# Substitutions in a helical minibinder against a YbaB/EbfC family protein

The starting design is a 63-residue minibinder with three helices, set against a YbaB/EbfC family nucleoid-associated protein from Streptosporangiaceae. All structures and binding effects here are computed predictions, and none has been measured.

Target sequence: MRPPAPGDDADYLADYFAEGQRIVRDLQAARAAIQQVEGQAQSKDGLVEAAADGTGGLTRLRIDPRALRLGNTALGREVTAVLRAAQEDAERQAQEIADRASSNAATLPPPLDETFVNERVEQAARNLL

Starting binder: SNIYDALMLLIEYYGRRGEKQIALFLVGQLVILVERADDDDDDEEEKRAAIRFARRFMRRYFQ

Structure prediction before any mutation:
């Protein structure tokens, strides 16, 4: 992409908008993928299993009755460890998706800064509101 | 019909995640979309709502 011509903001903004629409779709896909993340973990013997969603919320916990042989304290530690591992797995997956989306956004053509964007928002408000 | 709603949801989502530059980019896309829309479209209230949202968002997160 070559730099914008001086004094022709319309061509620059049209190119910026067209290129940006691809990035918007990527950001939409990233959000959707994070919403579908399922982190999973199980204990070494498979008797305790857990799942967590992309926000870290617990979505499933299964404890096989044979895990009760551990006694109360050991079972509590095992369940806690498996829950944490499932949450860590979900966070890892979500962070990988978010990192890819942020890297793609960082390749934008010359970034709009806060002042430029705010001035455009206020101009649109004067025209519409 | 609801491209404005989709952008507003994304702006809020990435803003809440602390991704300020992504959110700023998305506000820019929303404003340009409003500017490029045909004056004869019947989505004028949606455009106004989007701009009201963008103003509130900029004030909350950048000013």
């Amino acid at each position: 992409m070559r730099p914008p011509a001086p004094g022709d903001d319309a061509d620059y903004l049209a190119d910026y908008f067209a290129e940006g629409q691809r990035i918007v779709r990527d950001l939409q896909a990233a959000r959707a993928a994070i919403q579908q993340v399922e982190g999973q973990a199980q204990s070494k013997d498979g008797l305790v299993e857990a799942a967590a969603d992309g926000t870290g919320g617990l979505t499933r916990l299964r404890i096989d009755p044979r895990a009760l042989r551990l006694g109360n304290t050991a079972l509590g530690r095992e369940v806690t460890a498996v829950l944490r591992a499932a949450q860590e797995d979900a966070e890892r997956q979500a962070q990988e998706i978010a990192d890819r989306a942020s890297s793609n956004a960082a390749t934008l053509p010359p970034p709009l800064d806060e002042t430029f964007v705010n001035e455009r928002v206020e101009q649109a408000a004067r025209n519409l509101l | 019909s609801n491209i404005y709603d989709a952008l507003m949801l994304l702006i809020e989502y990435y803003g809440r995640r602390g991704e300020k530059q992504i959110a700023l980019f998305l506000v820019g896309q929303l404003v340009i979309l409003v500017e490029r829309a045909d004056d004869d479209d019947d989505d004028e209230e949606e455009k106004r709502a989007a701009i009201r949202f963008a103003r509130r968002f900029m004030r909350r997160y950048f000013q």

Binder helix 1 lies along target Val24 to Arg31. Helix 2 runs through the middle of the interface, touching target Tyr16 to Leu27 on one side and Val117 to Val121 on the other. Helix 3 follows the target from Glu114 to Leu129. The contact is largely hydrophobic, with salt bridges from binder Glu35 to target Arg120 and from binder Arg55 to target Glu122.

Each mutant is built on and compared with the current lead, meaning the best design so far. Residues belong to the binder unless marked as the target's.

## Tyr14 to Phe

This substitution gives a predicted gain in binding and becomes the current lead. Tyr14, on helix 1, rests against target Leu27 and hydrogen-bonds to its backbone. Phe keeps the packing and gives up the bond, while elsewhere Arg17 forms a salt bridge with target Glu91 and Glu19 a hydrogen bond with target Gln95. The ring seems to be the useful part, and the hydroxyl may not repay the cost of taking it out of water.

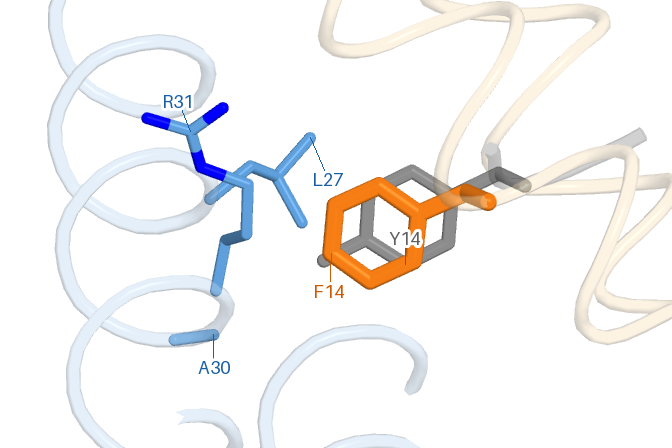
Tyr14 to Phe beside target Leu27, Ala30 and Arg31, with the old side chain gray, the new one orange and target residues blue. The close-ups each come from a single predicted structure, whose polar contacts are dashed; the description keeps to bonds found in a majority of the models.

## Gln29 to Phe

The result is a predicted loss, so Gln29 stays. In the current lead, this helix 2 residue touches target Gly20 and Val24 and hydrogen-bonds to target Gln21. Phe adds contact with target Tyr16 and Phe17 but cannot make that bond, and Phe25 comes away from target Leu27. The ring may be disturbing its neighbors' fit while removing a useful polar group.

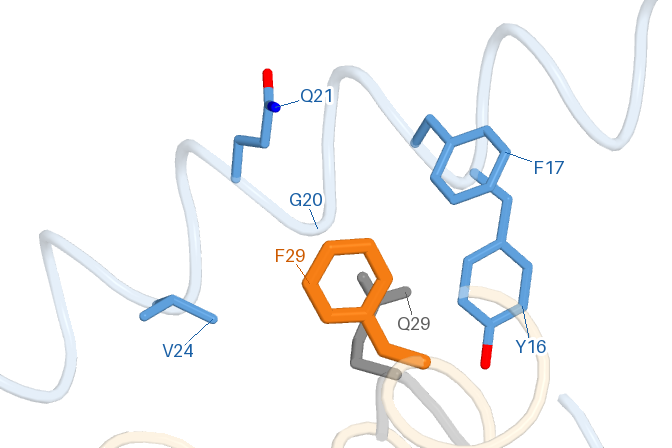
Gln29 to Phe among target Tyr16, Phe17, Gly20, Gln21 and Val24.

## Asp42 to Glu

Predicted binding is essentially unchanged, and the substitution is not kept. Position 42 is in a loop where neither residue makes steady contact with the target. Lengthening a side chain there while keeping its charge gives the interface nothing new.

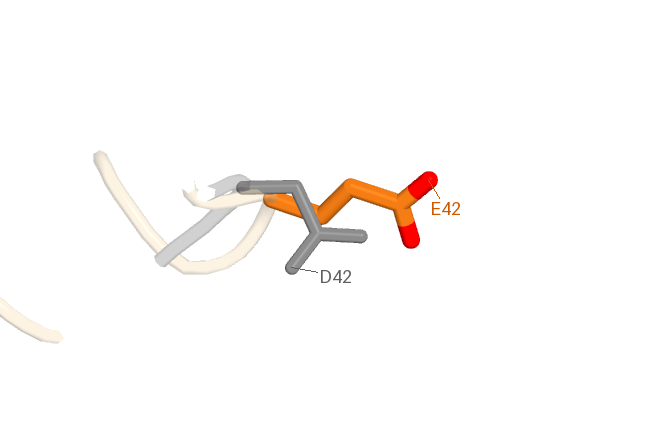
Asp42 to Glu, with no target residue near enough to draw.

## Ala54 to Arg

This mutant suffers a large predicted loss and is dropped. Ala54, on helix 3, sits against target Val121, and with Arg the complex has no reliably modelled arrangement. A likely explanation is that a long, charged side chain cannot fit where a methyl group meets a hydrophobic surface.

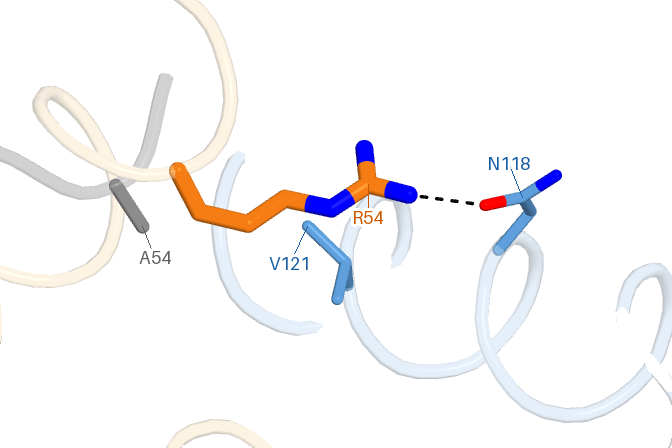
Ala54 to Arg near target Asn118 and Val121.

## Leu9 to Glu

There is no appreciable predicted change, so the current lead stands. Leu9, on helix 1, only grazes target Arg31, whereas Glu forms a salt bridge with it. Leu10 also picks up target Leu27, but Ile22 and Phe25 lose that residue, and Glu19 loses its bond to target Gln95. These shifts may cancel, and a salt bridge at an interface edge often adds little because water competes for both charges.

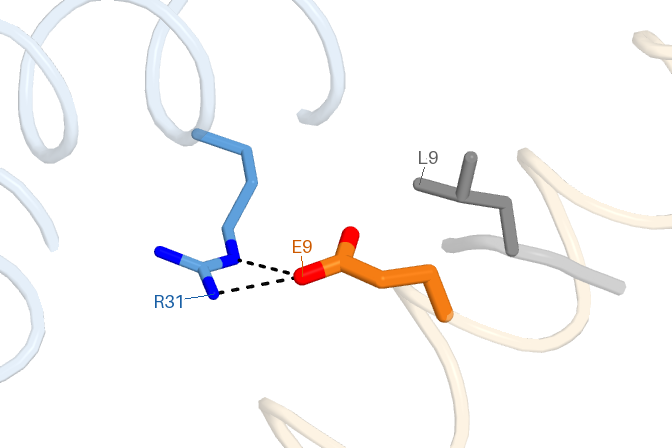
Leu9 to Glu next to target Arg31.

## Glu19 to Thr, Lys47 to Ile and Phe62 to Tyr

Together these bring a large predicted loss, and none is kept. Glu19, in the loop after helix 1, bonds to target Gln95 and touches target Ala98, though it lies near the like charge of target Asp99. Thr merely brushes target Ser102. On helix 3, position 47 stays at the fringe of target Leu128, and position 62 still meets target Glu114.

Elsewhere, Tyr13 loses target Arg31, and Ile22 and Phe25 lose target Leu27. The missing Glu19 bond is a plausible contributor, but the three effects cannot be separated.

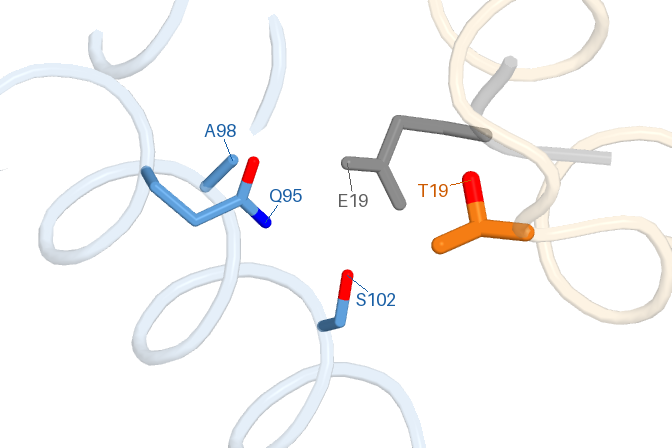
Glu19 to Thr with target Gln95, Ala98 and Ser102.

## Ile51 to Ala

The predicted effect is neutral, and Ile stays. On helix 3, Ile51 packs against target Ala124 and Ala125, which Ala scarcely reaches. Neighboring contacts rearrange, with Met58 taking up target Val121 as Arg55 leaves it, and Arg59 pairing with target Glu122. Either the Ile contributes little or these adjustments compensate for it.

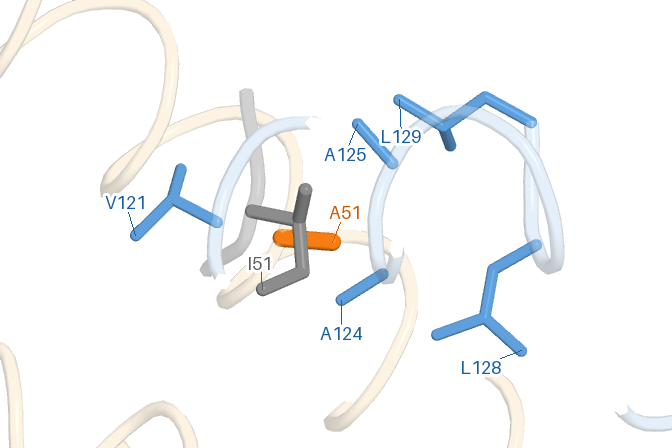
Ile51 to Ala facing target Val121, Ala124, Ala125, Leu128 and Leu129.

## Gly28 to Leu

Leu delivers a predicted gain, and this mutant becomes the current lead. Gly28, in the middle of helix 2, makes only glancing contact with target Val117. Leu reaches target Tyr16 and Arg120, while Gln21 gains a hydrogen bond to the backbone of target Leu112 and Ile32 meets target Pro4. The new side chain probably fills vacant space between two target helices. Leu also favors a helical backbone more than Gly does, which may help.

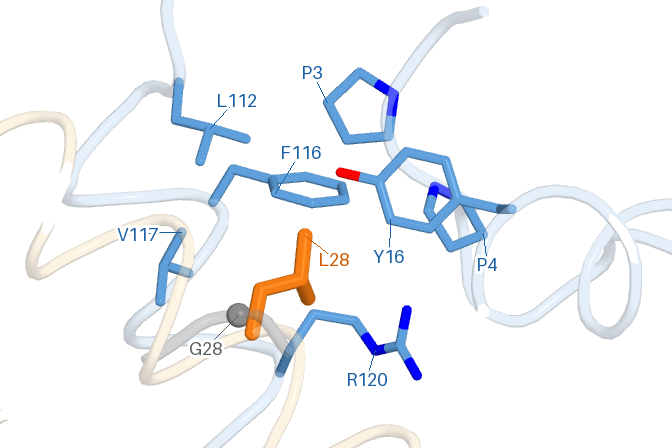
Gly28 to Leu, surrounded by target residues including Tyr16, Leu112, Phe116, Val117 and Arg120.

## Leu10 to Met

A predicted loss follows, and Leu is retained. Leu10, on helix 1, lies against target Gln28 and Arg31. Met keeps target Gln28 but trades target Arg31 for target Leu27. A branched side chain may suit this spot better than flexible Met, although the contacts alone do not settle it.

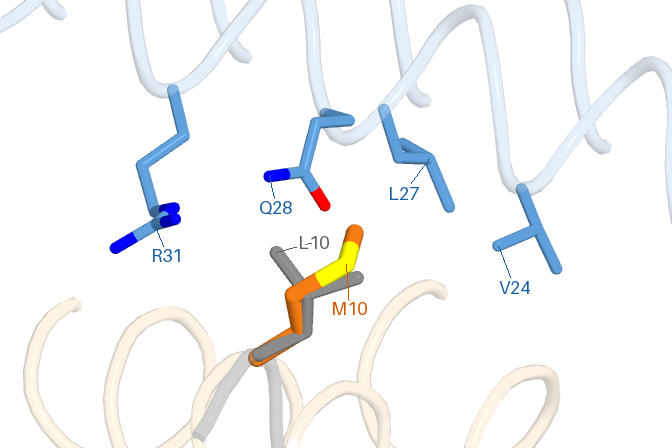
Leu10 to Met alongside target Val24, Leu27, Gln28 and Arg31.

## Glu19 to Pro, Glu35 to Arg and Ile51 to Leu

The predicted loss is large, and the mutant is discarded. No dependable bound structure emerges, so only the old contacts are a guide. Pro cannot reproduce the bond from Glu19 to target Gln95, and it constrains the loop. Arg35, on helix 2, would put a positive charge where Glu paired with target Arg120. Leu51 is a milder change beside target Ala124 and Ala125. The charge reversal is a reasonable suspect, but it is not tested alone.

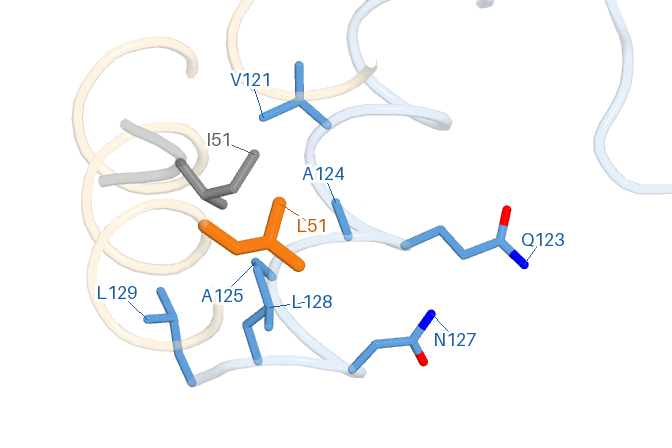
Ile51 to Leu near target Ala124, Ala125 and Leu128, with the mutant laid onto the earlier design's pose.

## Leu9 to Glu, Val27 to Phe and Ile51 to Trp

This combination produces a predicted loss and is set aside. Glu9 again pairs with target Arg31. Phe27, on helix 2, extends Val's contact with target Val117 to target Val121, and Trp51 shifts from target Ala124 toward target Leu128. Meanwhile, Phe14 loses target Arg31, and Arg17 and Glu19 exchange target Glu91 and Gln95 for other partners. Glu9 alone was neutral on an earlier lead, so the bulky rings may be displacing the binder, though neither is isolated.

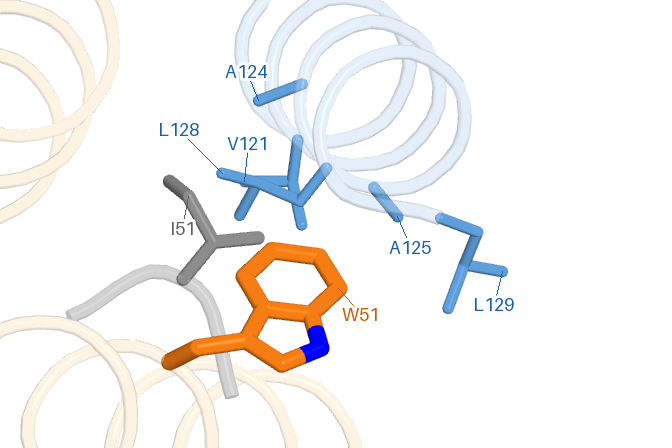
Ile51 to Trp against target Val121, Ala124, Ala125, Leu128 and Leu129.

## Phe25 to Tyr, Leu26 to Phe and Arg48 to His

These substitutions cause a large predicted loss and are not carried forward. The mutant's placement on the target is too uncertain to read contacts from. In the current lead, Phe25 on helix 2 nestles among target Gly20, Ile23, Leu27 and Leu112, and Leu26 also meets target Leu27. Arg48, on helix 3, lies along target Leu128 and Leu129. A hydroxyl and an extra ring could crowd the hydrophobic center, while the shorter His might fall short of its partners.

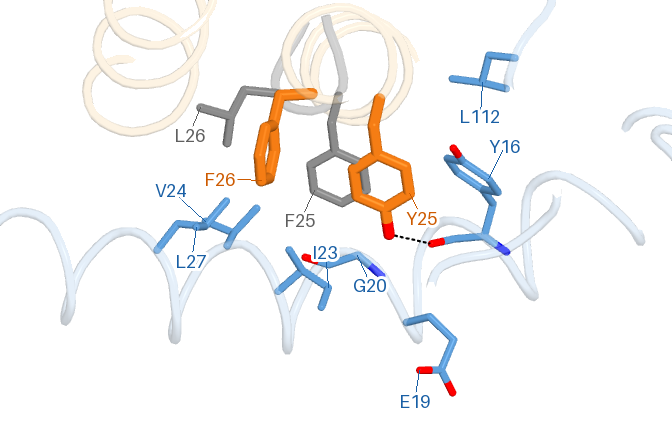
Phe25 to Tyr and Leu26 to Phe, with nearby target residues including Gly20, Ile23, Val24, Leu27 and Leu112.

## Glu19 to Lys, Phe25 to Leu and Leu33 to Gln

The outcome is a large predicted loss, leaving the current lead in place. Lys19 gives up the bond to target Gln95 but turns the repulsion with target Asp99 into a salt bridge. Leu25 abandons the ring's contacts and touches target Tyr16 and Leu108 instead. Gln33, on helix 2, hardly reaches target Phe17, which Leu packed against. Lost hydrophobic packing may outweigh the better charge pairing, but no single substitution can be blamed.

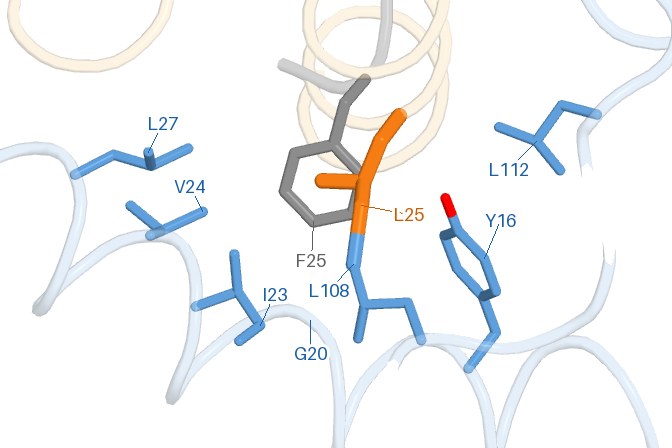
Phe25 to Leu among target residues including Tyr16, Gly20, Ile23, Leu27 and Leu108.

## Gln21 to Phe

Predicted binding holds level, and Gln stays. Near the start of helix 2, Gln21 touches target Pro111 and Leu112 and bonds to the latter's backbone. Phe loses the bond but packs against target Ala105, Ala106 and Leu112. This looks like an even exchange of polar contact for hydrophobic contact.

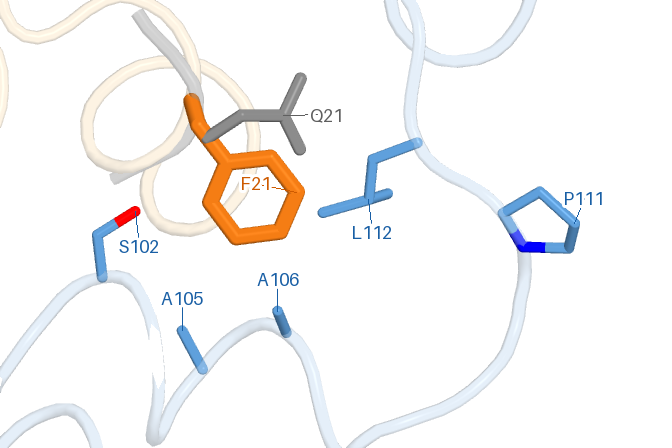
Gln21 to Phe near target Ser102, Ala105, Ala106, Pro111 and Leu112.

## Ala6 to Gln, Leu9 to Gln and Tyr13 to Phe

The trio yields a predicted gain, and all three enter the current lead. Along helix 1, Ala6 has no steady partner, whereas Gln6 hydrogen-bonds to target Gln28. Gln9 retreats from Leu's contact with target Arg31. Phe13 keeps Tyr's packing on target Arg31 and adds target Ile34, and Arg17 picks up target Ala94. Both the new bond and the more hydrophobic ring could help, but the credit belongs to the set.

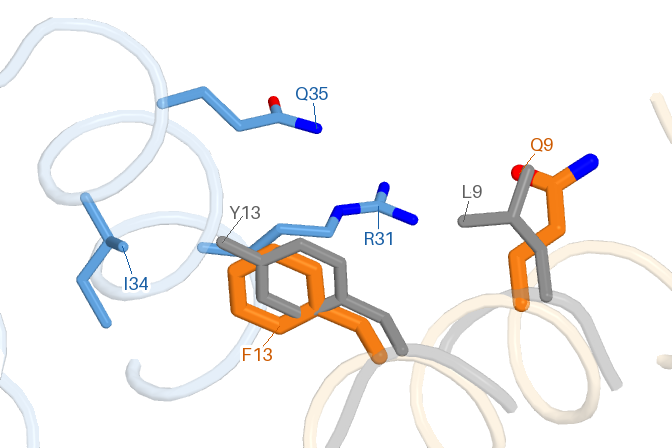
Tyr13 to Phe and Leu9 to Gln beside target Arg31, Ile34 and Gln35.

## Phe14 to Ser

Ser leads to a large predicted loss, so Phe remains. The ring packs on target Leu27 and Arg31, while Ser holds no steady contact. Ile22 also loses target Leu27, and Glu19 loses target Gln95. Taken with the Tyr comparison, this suggests that position 14 needs hydrophobic bulk and is better off without a hydroxyl.

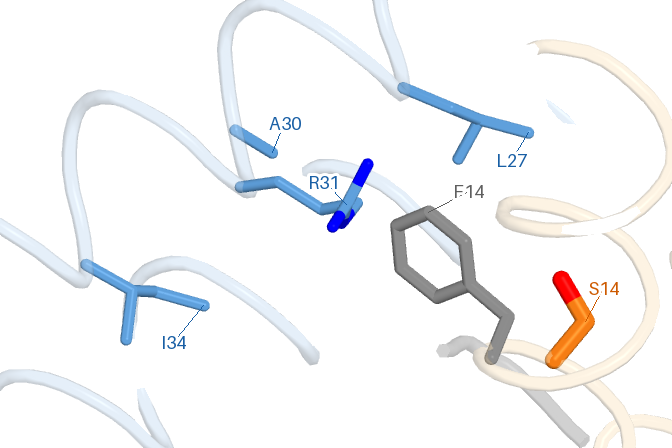
Phe14 to Ser facing target Leu27, Ala30, Arg31 and Ile34.

## Leu24 to Arg

This comes out as neither a predicted gain nor a loss, and it is not adopted. Leu24, on helix 2, touches target Leu112, Glu114 and Val117. Arg preserves that packing, bonds to the backbone of target Leu112 and forms a salt bridge with target Glu114. Its aliphatic stem apparently stands in for Leu, while the polar contacts may only offset the cost of partly burying a charge.

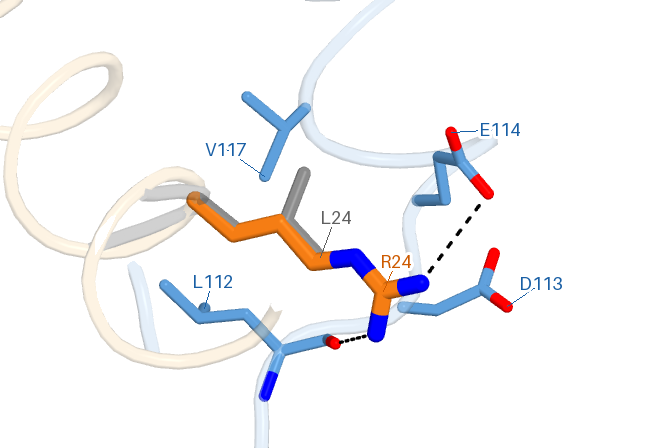
Leu24 to Arg with target Leu112, Asp113, Glu114 and Val117.

## Leu10 to Val

The prediction shows little change, and Leu stays. Val keeps target Arg31 but no longer reaches target Gln28, and Leu7 loses target Val24. Since Met lost target Arg31 and fared worse, that contact may be the more important one for position 10.

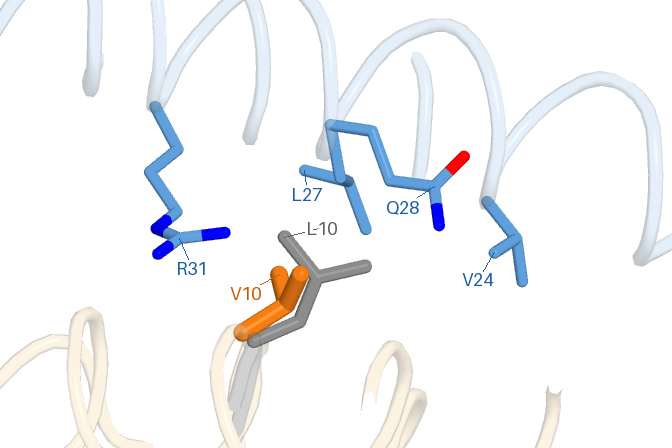
Leu10 to Val near target Val24, Leu27, Gln28 and Arg31.

## The resulting design

The best design overall carries Ala6 to Gln, Leu9 to Gln, Tyr13 to Phe, Tyr14 to Phe and Gly28 to Leu. It shows a large predicted gain over the start, and its interface is modelled with confidence.

Final binder: SNIYDQLMQLIEFFGRRGEKQIALFLVLQLVILVERADDDDDDEEEKRAAIRFARRFMRRYFQ

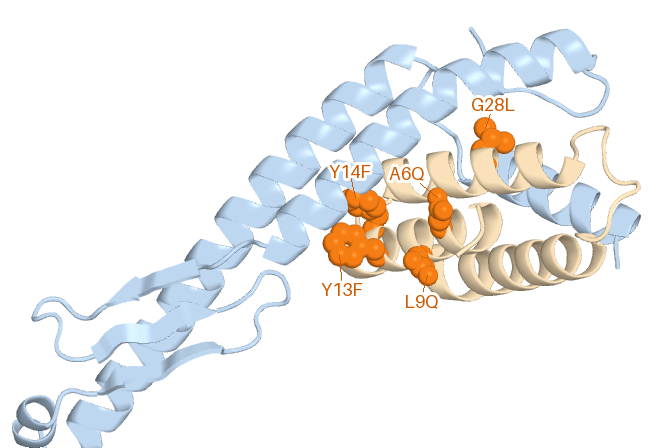
The final complex, with the target pale blue, the binder pale orange and the side chains that differ from the start as orange spheres.

## What this target wants from a binder

The predictions favor hydrophobic cover around target Leu27, supplied by Phe14, Ile22, Phe25 and Leu26. They also favor Leu28, which ends up against target Tyr16, Leu112 and Phe116, and a small Ala54 against target Val121. Single substitutions give the clearest evidence for positions 14, 28 and 54. Support for Phe25, and for Gln6 and Phe13 on helix 1, comes only from combined mutants.

Position 10 does best with Leu or Val against target Arg31, and position 29 prefers Gln to Phe. It seems prudent to keep Glu19 by target Gln95 and Glu35 by target Arg120, though neither was changed alone. Positions 9, 21, 24, 42 and 51 each accept a substitution with little predicted effect.

The predictions argue against shrinking Phe14 to a small polar residue, putting a long charged side chain at 54, or adding a ring at 29. Extra salt bridges at 9 and 24 bring no predicted gain, so the modelled interface seems to reward well-fitted packing more than added charge pairs.